# Fitting a nanobody to a Sulfurovum heat-shock protein

The starting design is a nanobody that sits across a loop and neighbouring helices of its target, a heat-shock protein from unclassified Sulfurovum. All structures and binding effects here are computed predictions, not measurements.

Target sequence: MLTFEEEIHKALEVLNLPPLITKADIKRQYHHEAKKHHPDIGGDALKMEEISRAYKLLMSYIDNFRYTFNHEEINRVFPELGHNDKFKL

Starting nanobody: EVQLVESGGGLVQPGGSLRLSCAASDYTDSILFMGWYRQAPGKGREFVAAINRDGETAYADSVKGRFTISRDNSKNTVYLQMNSLRAEDTAVYYCAAVVYRGGFEWYWGQGTQVTVSS

In silico complex, binder last:
């Protein structure tokens, strides 16, 4: 039996999601994965159920997160440091 | 198509330090995420540390305060500074990179062995 931490990490794996993502990323990836496994194109119903469960768990986590609105959290959303240093990897 | 070249692994005593490097090449899209995963014998691959293109970092609880991920944008290279190494850190360390092409695509290095042994 998996702990909730293990279930969250498994849900990310099921959806092929990295950490450091937004709610929009989760939604886009869910739709992408769901299209690949849709029954109308011969998709695996068990895999589709697994994908749906993973999505539901991640959305529950996101929708119930309690913010502190401290400096660190605010900077993740609005990174003032390096607004001119947005060079990407 | 993304290629990742890892280096820096080795044998070290408990309490020692190592610095891993991962250079990314042959990419046509922006890399959204680079990170380190590790796999000990008989275990699954586990997350260690990551940095995204906005410079945000994340760490597994087991390595917080001991490991630091950083990047050099001029070389498309990420580093993992590993301090205060313990026997349980022994594993093959894999570099990972993620790009977005209609979905998240993962690329992996070949892995570098880190062995912590007295």
């Amino acid at each position: 039996m998996l702990t909730f931490e293990e279930e969250i990490h498994k849900a990310l794996e099921v959806l092929n999601l990295p950490p450091l993502i937004t709610k929009a990323d989760i939604k886009r990836q869910y739709h992408h994965e769901a299209k690949k496994h849709h029954p109308d194109i011969g998709g695996d119903a068990l895999k589709m159920e697994e994908i749906s469960r993973a999505y539901k768990l991640l959305m529950s986590y996101i929708d119930n997160f309690r913010y502190t609105f401290n400096h660190e959290e605010i900077n993740r959303v609005f990174p003032e440091l390096g607004h001119n240093d947005k060079f990407k990897l | 198509e993304v290629q990742l070249v890892e280096s820096g692994g080795g044998l070290v005593q408990p309490g020692g330090s190592l610095r891993l490097s991962c250079a990314a090449s042959d990419y046509t899209d922006s890399i959204l995420f680079m990170g380190w995963y590790r796999q000990a014998p008989g275990k699954g691959r586990e997350f260690v540390a990551a940095i995204n293109r906005d410079g945000e970092t994340a760490y597994a609880d087991s390595v917080k305060g001991r490991f630091t991920i950083s990047r050099d944008n001029s070389k498309n290279t990420v580093y993992l500074q590993m301090n205060s190494l313990r026997a349980e850190d022994t594993a093959v360390y894999y570099c990972a990179a993620v790009v977005y092409r209609g979905g998240f695509e993962w690329y992996w290095g070949q892995g570098t062995q880190v062995t912590v042994s007295s």

Numbering is sequential along each chain, not by antibody convention. Mutated residues always belong to the binder, and their contact partners to the target.

The binder's Phe33, Phe47, Val98 and Trp106 gather around the target loop's Pro18 and Pro19. In CDR2, Asn52 and Ala58 rest against target Leu20, and Glu56 forms a salt bridge with Arg76. CDR3 reaches the target helix bearing Asp25, Gln29 and His32.

## S30R, N52E, D54N and G102Y

N52E lengthens a side chain lying against Leu20, and G102Y replaces a glycine whose backbone hydrogen-bonds to His32. S30R and D54N alter residues without steady partners. Predicted binding is much weaker, and no reliable pose emerges. Crowding at 52 or 102 is plausible, but the mutations cannot be separated.

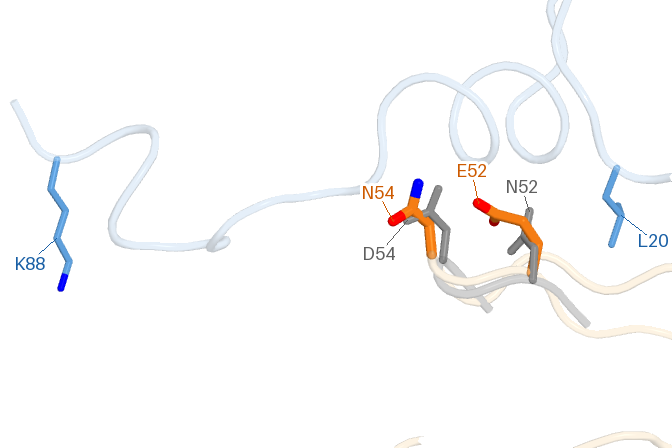
N52E and D54N with target Leu20 and Lys88, showing old side chains in gray, new ones in orange and target residues in blue. In every panel, a dashed line is a polar contact in that particular model; the discussion ignores those that don't recur across predictions.

## F33Q and D54K

F33Q removes a CDR1 ring covering Pro18 and Pro19, while D54K reverses a CDR2 charge with no steady contact. Predicted binding is stronger, making this mutant the running best. Gln33 still meets Pro18 and hydrogen-bonds to the Pro19 backbone. Its amide may satisfy a polar group that phenylalanine cannot, though Lys54 could also contribute.

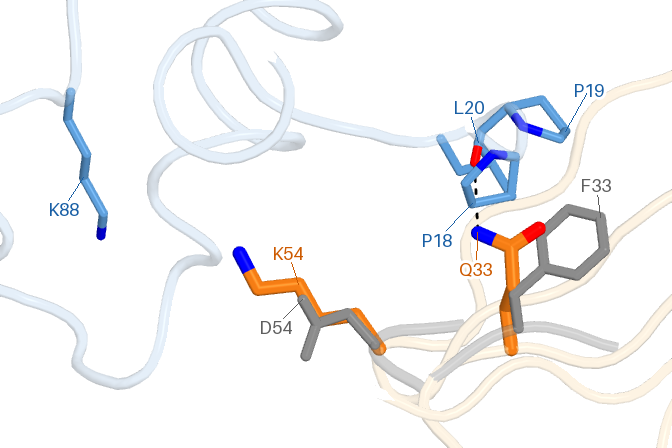
F33Q and D54K with target Pro18, Pro19, Leu20 and Lys88.

## N52S and A58N

N52S and A58N change CDR2 residues that both lean on Leu20. The result is weaker predicted binding. Asn58 keeps its contact and binder Gln33 gains a bond to the Leu20 backbone, but Ser52 hardly reaches the leucine. Poorer coverage of that hydrophobic side chain may be the cost.

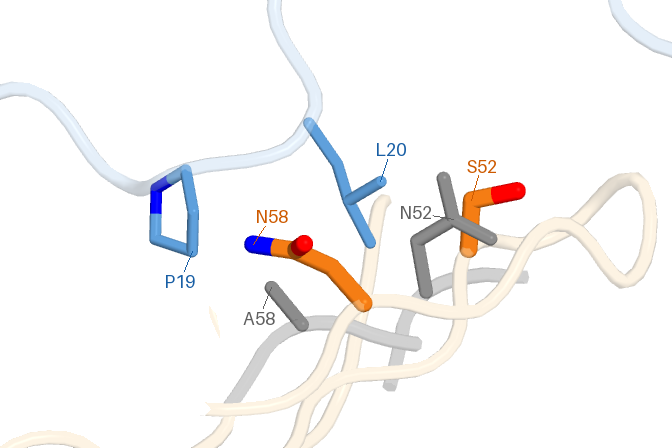
A58N and N52S with target Pro19 and Leu20.

## Q33E, K54D, T57I and V98T

Q33E and V98T alter neighbours of Pro18, T57I a residue grazing Leu20, and K54D one without a steady partner. This mutant is predicted to bind more weakly. Glu33 spreads along the loop, bonding to the backbone at Leu20 instead of Pro19. Thr98 retains Pro18, and binder Trp106 gains Leu17. Burying a carboxylate may outweigh the added packing.

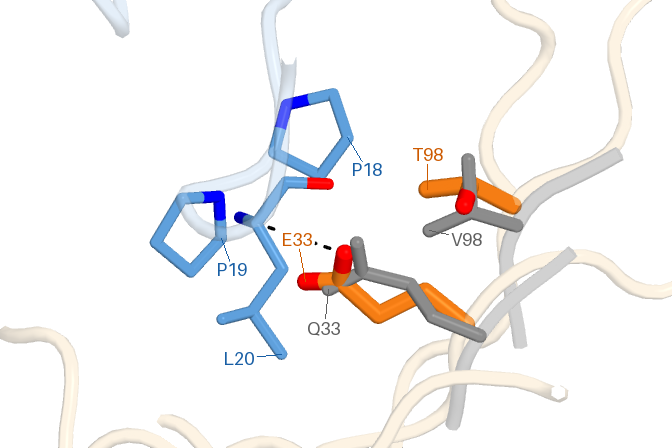
Q33E and V98T with target Pro18, Pro19 and Leu20.

## Y100F

Y100F removes the hydroxyl from a CDR3 ring lying against Arg28. Predicted binding is about the same, so the running best keeps tyrosine. Phe100 makes the same contact, suggesting that the hydroxyl adds little.

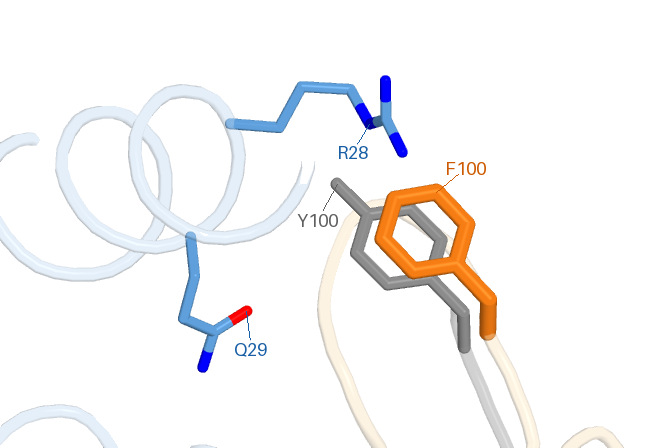
Y100F with target Arg28 and Gln29.

## I51T, T57S, V98I and F104R

F104R replaces a ring spanning Leu17, Pro18, Asp25 and Gln29. V98I enlarges a neighbour of Pro18, while I51T and T57S trim residues skirting Leu20. Predicted binding becomes far weaker, with no dependable placement. A charge beside the nonpolar Leu17 and Pro18 is one possible cause.

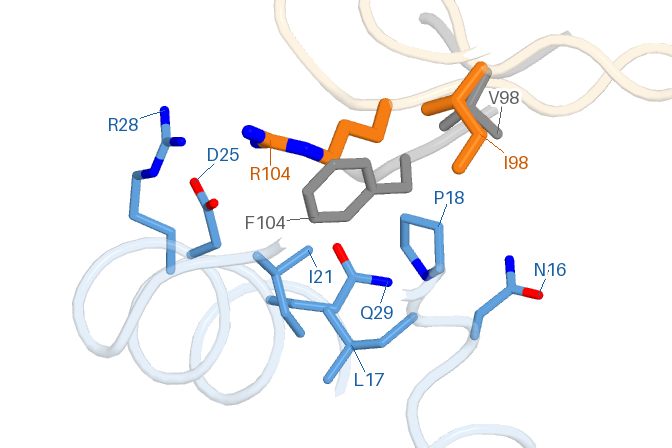
F104R and V98I overlaid on the earlier pose, with target Leu17, Pro18, Asp25 and Gln29.

## E56I, Y100F, R101E and F104V

F104V shrinks that same ring, and Y100F again edits the partner of Arg28. E56I replaces a glutamate now only brushing Leu20 and Arg76, and R101E reverses a charge without steady contacts. Stronger predicted binding makes this the running best.

Ile56 lies against Leu20 and Pro79, and Phe100 extends over Asp25, Arg28 and Gln29. The Val104 backbone hydrogen-bonds to Asn16 as well as Gln29, and binder Gln33 adds a bond to the Leu20 backbone. Isoleucine probably suits its nonpolar neighbours, and valine may let CDR3 resettle, but neither effect is isolated.

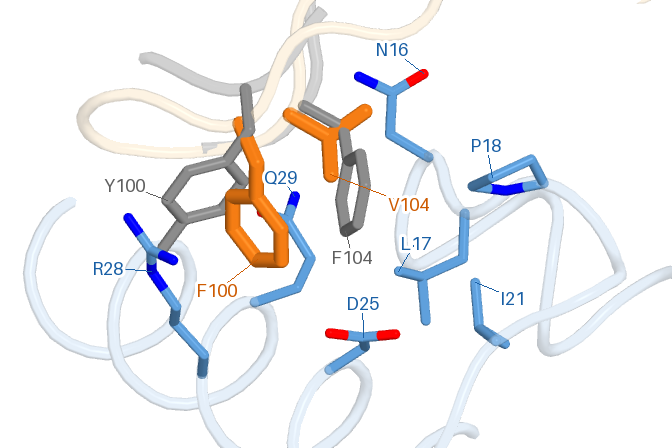
F104V and Y100F with target Asn16, Asp25, Arg28 and Gln29.

## N52Y, V98E, F100V and G102N

N52Y and G102N enlarge residues at the edges of Leu20 and His32, respectively. V98E puts a charge beside Pro18, and F100V removes the ring covering Asp25, Arg28 and Gln29. Binding is predicted to be much weaker. The pose is uncertain, leaving crowding, charge burial and lost packing all possible.

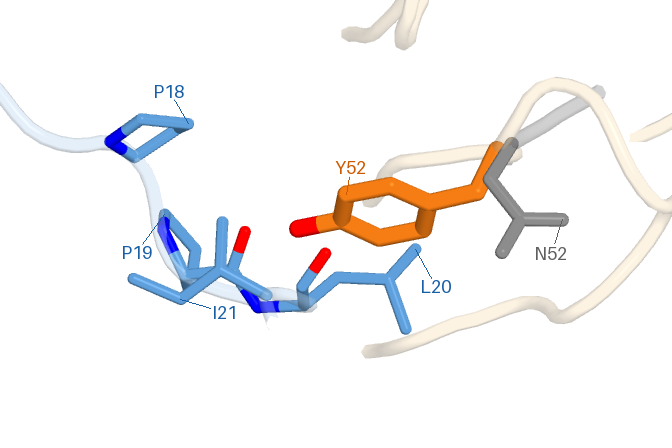
N52Y overlaid on the earlier pose, with target Pro18 through Ile21.

## I51G, N52D, G55A and V104L

I51G and N52D change residues that skim Leu20, G55A one without a steady contact, and V104L the partner of Asn16 and Gln29. Predicted binding is essentially unchanged, and the running best stands. Leu104 preserves the backbone bonds, binder Asp52 and Ala50 close on Leu20, and Gly103 bonds to His32. Losses may offset this, as Gln33 gives up its Pro19 bond and Phe100 leaves Gln29.

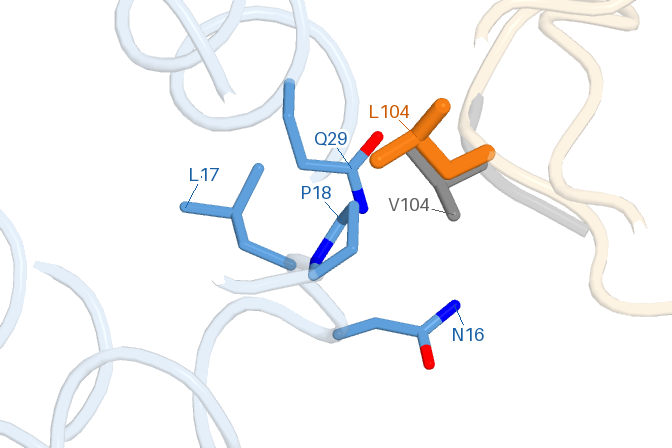
V104L with target Asn16, Leu17, Pro18 and Gln29.

## L32F, V98N, F100P and W106Y

F100P removes the ring on the target helix, and W106Y replaces a residue hydrogen-bonded to Asn16. V98N makes a Pro18 contact polar, while L32F enlarges a residue grazing Ile21 and Asp25. Predicted binding weakens. Phe32, Asn98 and Tyr106 all touch Pro18, but position 106 loses its hydrogen bonds and Pro100 has no steady partner. Those losses likely dominate.

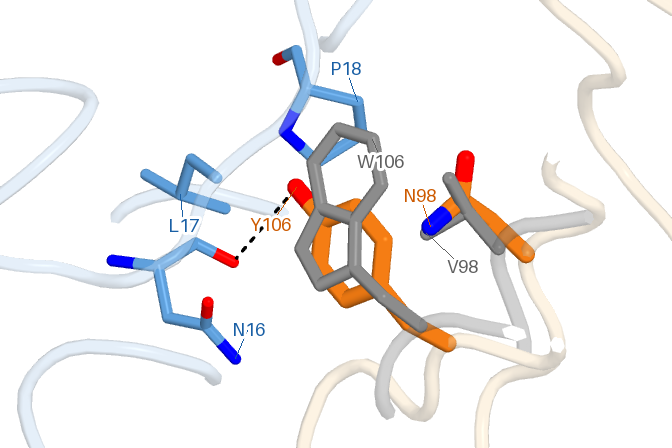
W106Y and V98N with target Asn16, Leu17 and Pro18.

## G103S

G103S adds a side chain where CDR3 passes lightly over Gln29 and His32. The prediction is weaker binding. Ser103 meets His32, but binder Phe100 loses Asp25 and Gln29, suggesting that even a small addition disturbs the loop's fit.

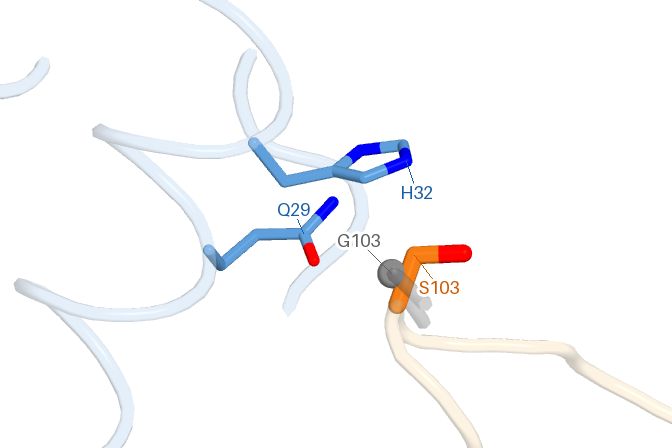
G103S with target Gln29 and His32.

## A50G

A50G deletes a CDR2 methyl group at the fringe of Leu20. Predicted binding is weaker. Gly50 stays in similarly marginal contact, so the contacts do not explain the result. Greater backbone flexibility is a possibility.

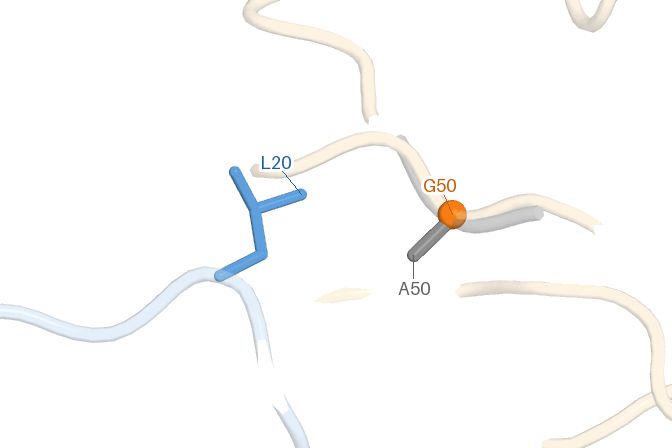
A50G with target Leu20.

## A50I, A58Y, G102E and V104H

A50I and A58Y add bulk around Leu20. G102E adds charge near Arg28 and His32, and V104H replaces the partner of Asn16 and Gln29. Much weaker predicted binding follows, without a trustworthy pose. Enlarging all these residues together may overfill the interface.

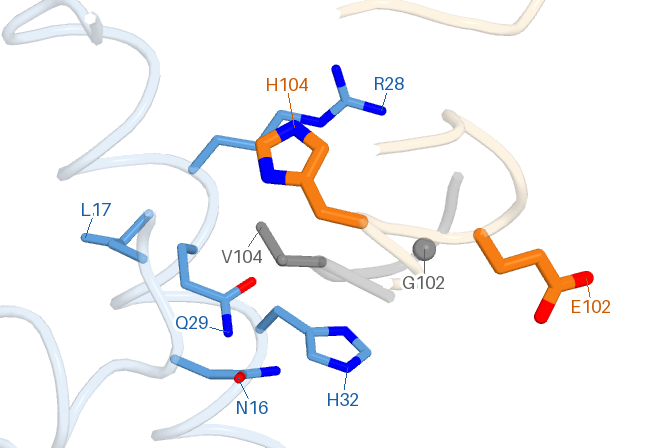
V104H and G102E overlaid on the earlier pose, with target Asn16, Arg28, Gln29 and His32.

## G103L

G103L puts leucine in place of the glycine skimming Gln29 and His32. This alone makes predicted binding far weaker, and the complex cannot be modelled confidently. Together with the serine result, it suggests little room here, or a backbone shape that needs glycine.

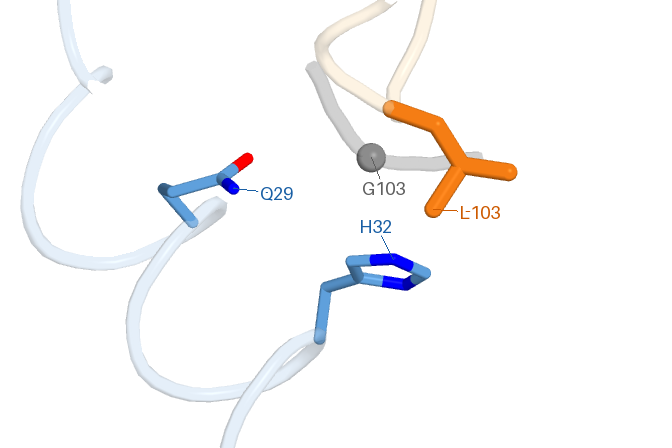
G103L with target Gln29 and His32.

## Y27Q and A50I

Y27Q changes a CDR1 residue with no steady partner, and A50I enlarges the alanine bordering Leu20. The pair weakens predicted binding. Ile50 gains packing against Pro19 and Leu20 while Gln27 stays unengaged, so contacts offer no clear explanation. Strain at 50 or altered CDR1 folding might be responsible.

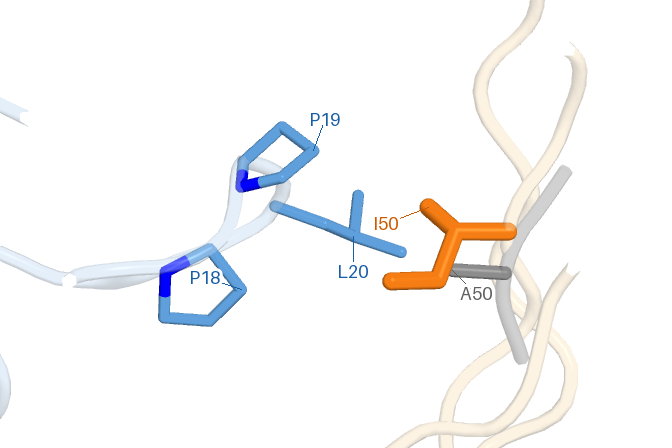
A50I with target Pro18, Pro19 and Leu20.

## Q33F, K54D, F100Y and V104F

These mutations restore starting residues. Q33F removes the amide bonded to the target loop's backbone, F100Y and V104F alter partners of Gln29, and K54D reverses a CDR2 charge. Predicted binding is weaker, and the pose shifts. Phe104 regains broad packing, but Phe33 lacks the hydrogen bonds, Tyr100 keeps only Arg28, and Asp54 lies near Glu80. Lost bonds and charge repulsion may both matter.

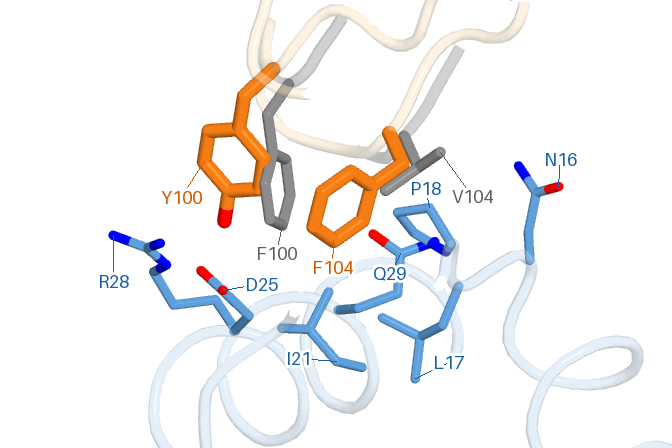
V104F and Y100F with target Leu17, Pro18, Asp25, Arg28 and Gln29.

## N52D

N52D, now alone, turns an amide grazing Leu20 into a similarly sized carboxylate. Predicted binding is stronger, and the mutant becomes the running best. Binder Asp52 and Ala50 settle against Leu20, and the Gly103 backbone bonds to His32, although Gln33 loses its Pro19 bond and Phe100 its Gln29 contact. Since charge offers leucine no special attraction, the benefit probably comes from subtle reseating. The mutations that accompanied N52D earlier apparently masked it.

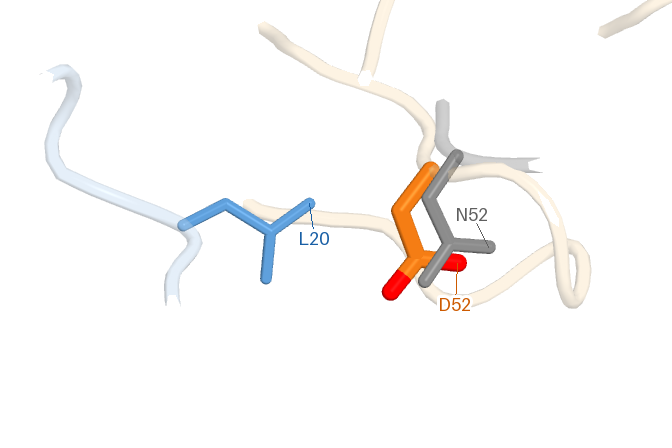
N52D with target Leu20.

## L32V, D52F, I56L and T57A

L32V shortens a residue touching Asp25, and D52F enlarges one against Leu20. I56L reshapes the partner of Arg76 and Pro79, while T57A changes a residue backbone-bonded to Arg76. Predicted binding is far weaker. Val32 loses Asp25, Phe52 scarcely meets Leu20, Leu56 trades Pro79 for Leu20, and Ala57 lacks the bond. CDR2 appears to lose its close fit.

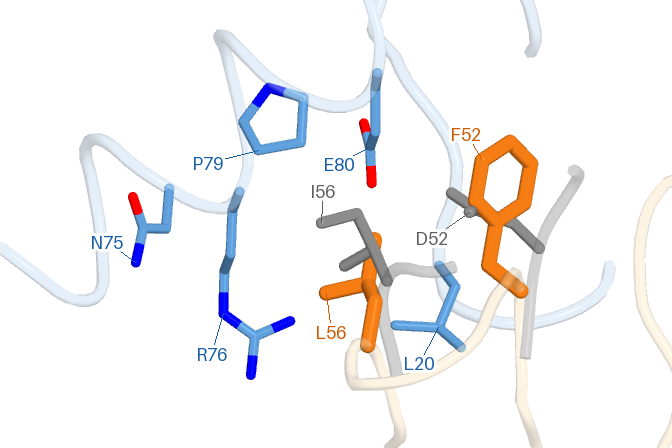
I56L and D52F with target Leu20, Arg76 and Pro79.

## I51L, D52F, F100R and V104S

I51L and D52F alter neighbours of Leu20, F100R replaces the ring on Asp25 and Arg28, and V104S trims the contact with Asn16 and Gln29. The mutant has much weaker predicted binding and no credible pose. Bulk at 52, or a positive charge facing Arg28, could contribute.

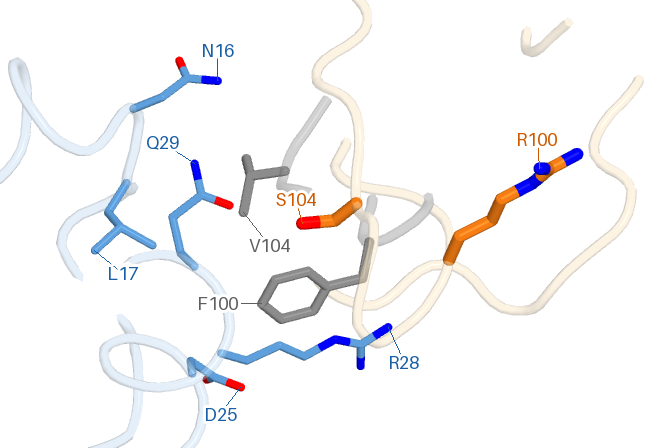
V104S and F100R overlaid on the earlier pose, with target Asn16, Asp25, Arg28 and Gln29.

## The final design and what the target wants

The overall best carries F33Q, N52D, D54K, E56I, Y100F, R101E and F104V. Its interface is confidently modelled, and its predicted binding is much stronger than the starting design's.

Final nanobody: EVQLVESGGGLVQPGGSLRLSCAASDYTDSILQMGWYRQAPGKGREFVAAIDRKGITAYADSVKGRFTISRDNSKNTVYLQMNSLRAEDTAVYYCAAVVFEGGVEWYWGQGTQVTVSS

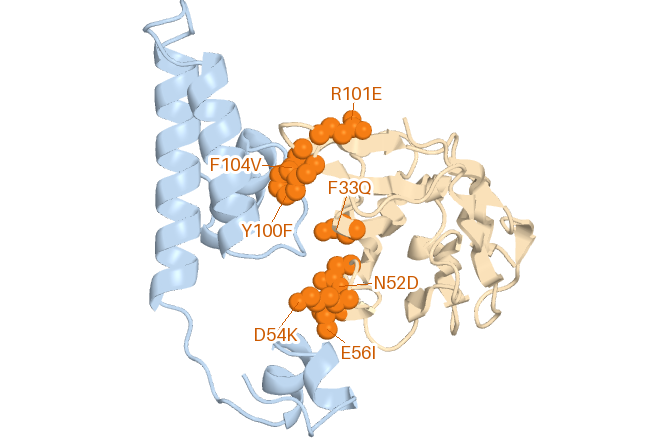
The final complex, with the target pale blue, the binder pale orange and side chains that differ from the start as orange spheres.

Along the target loop, the predictions favor nonpolar packing combined with hydrogen bonds. Binder Phe47, Val98 and Trp106 cover the prolines, Trp106 also bonds to Asn16, and a neutral amide at 33 reaches the Leu20 backbone. The compact binder residues Ala50, Asp52 and Ala58 surround that leucine's side chain.

On the helices, they favor an aromatic ring at binder position 100 against Asp25 and Arg28, glycine at 103 beside His32, and a modest aliphatic residue at 104 whose backbone bridges Asn16 and Gln29. In CDR2, hydrophobic Ile56 meets Arg76 and Pro79, the Thr57 backbone bonds to Arg76, and Lys54 forms a salt bridge with Glu80.

Single mutations argue against adding a side chain at 103 or removing the methyl at 50. Less certainly, because the mutations come in groups, the predictions disfavor aromatic bulk at 52, larger residues at 102, polar residues at 98 or 104, and loss of the ring at 100.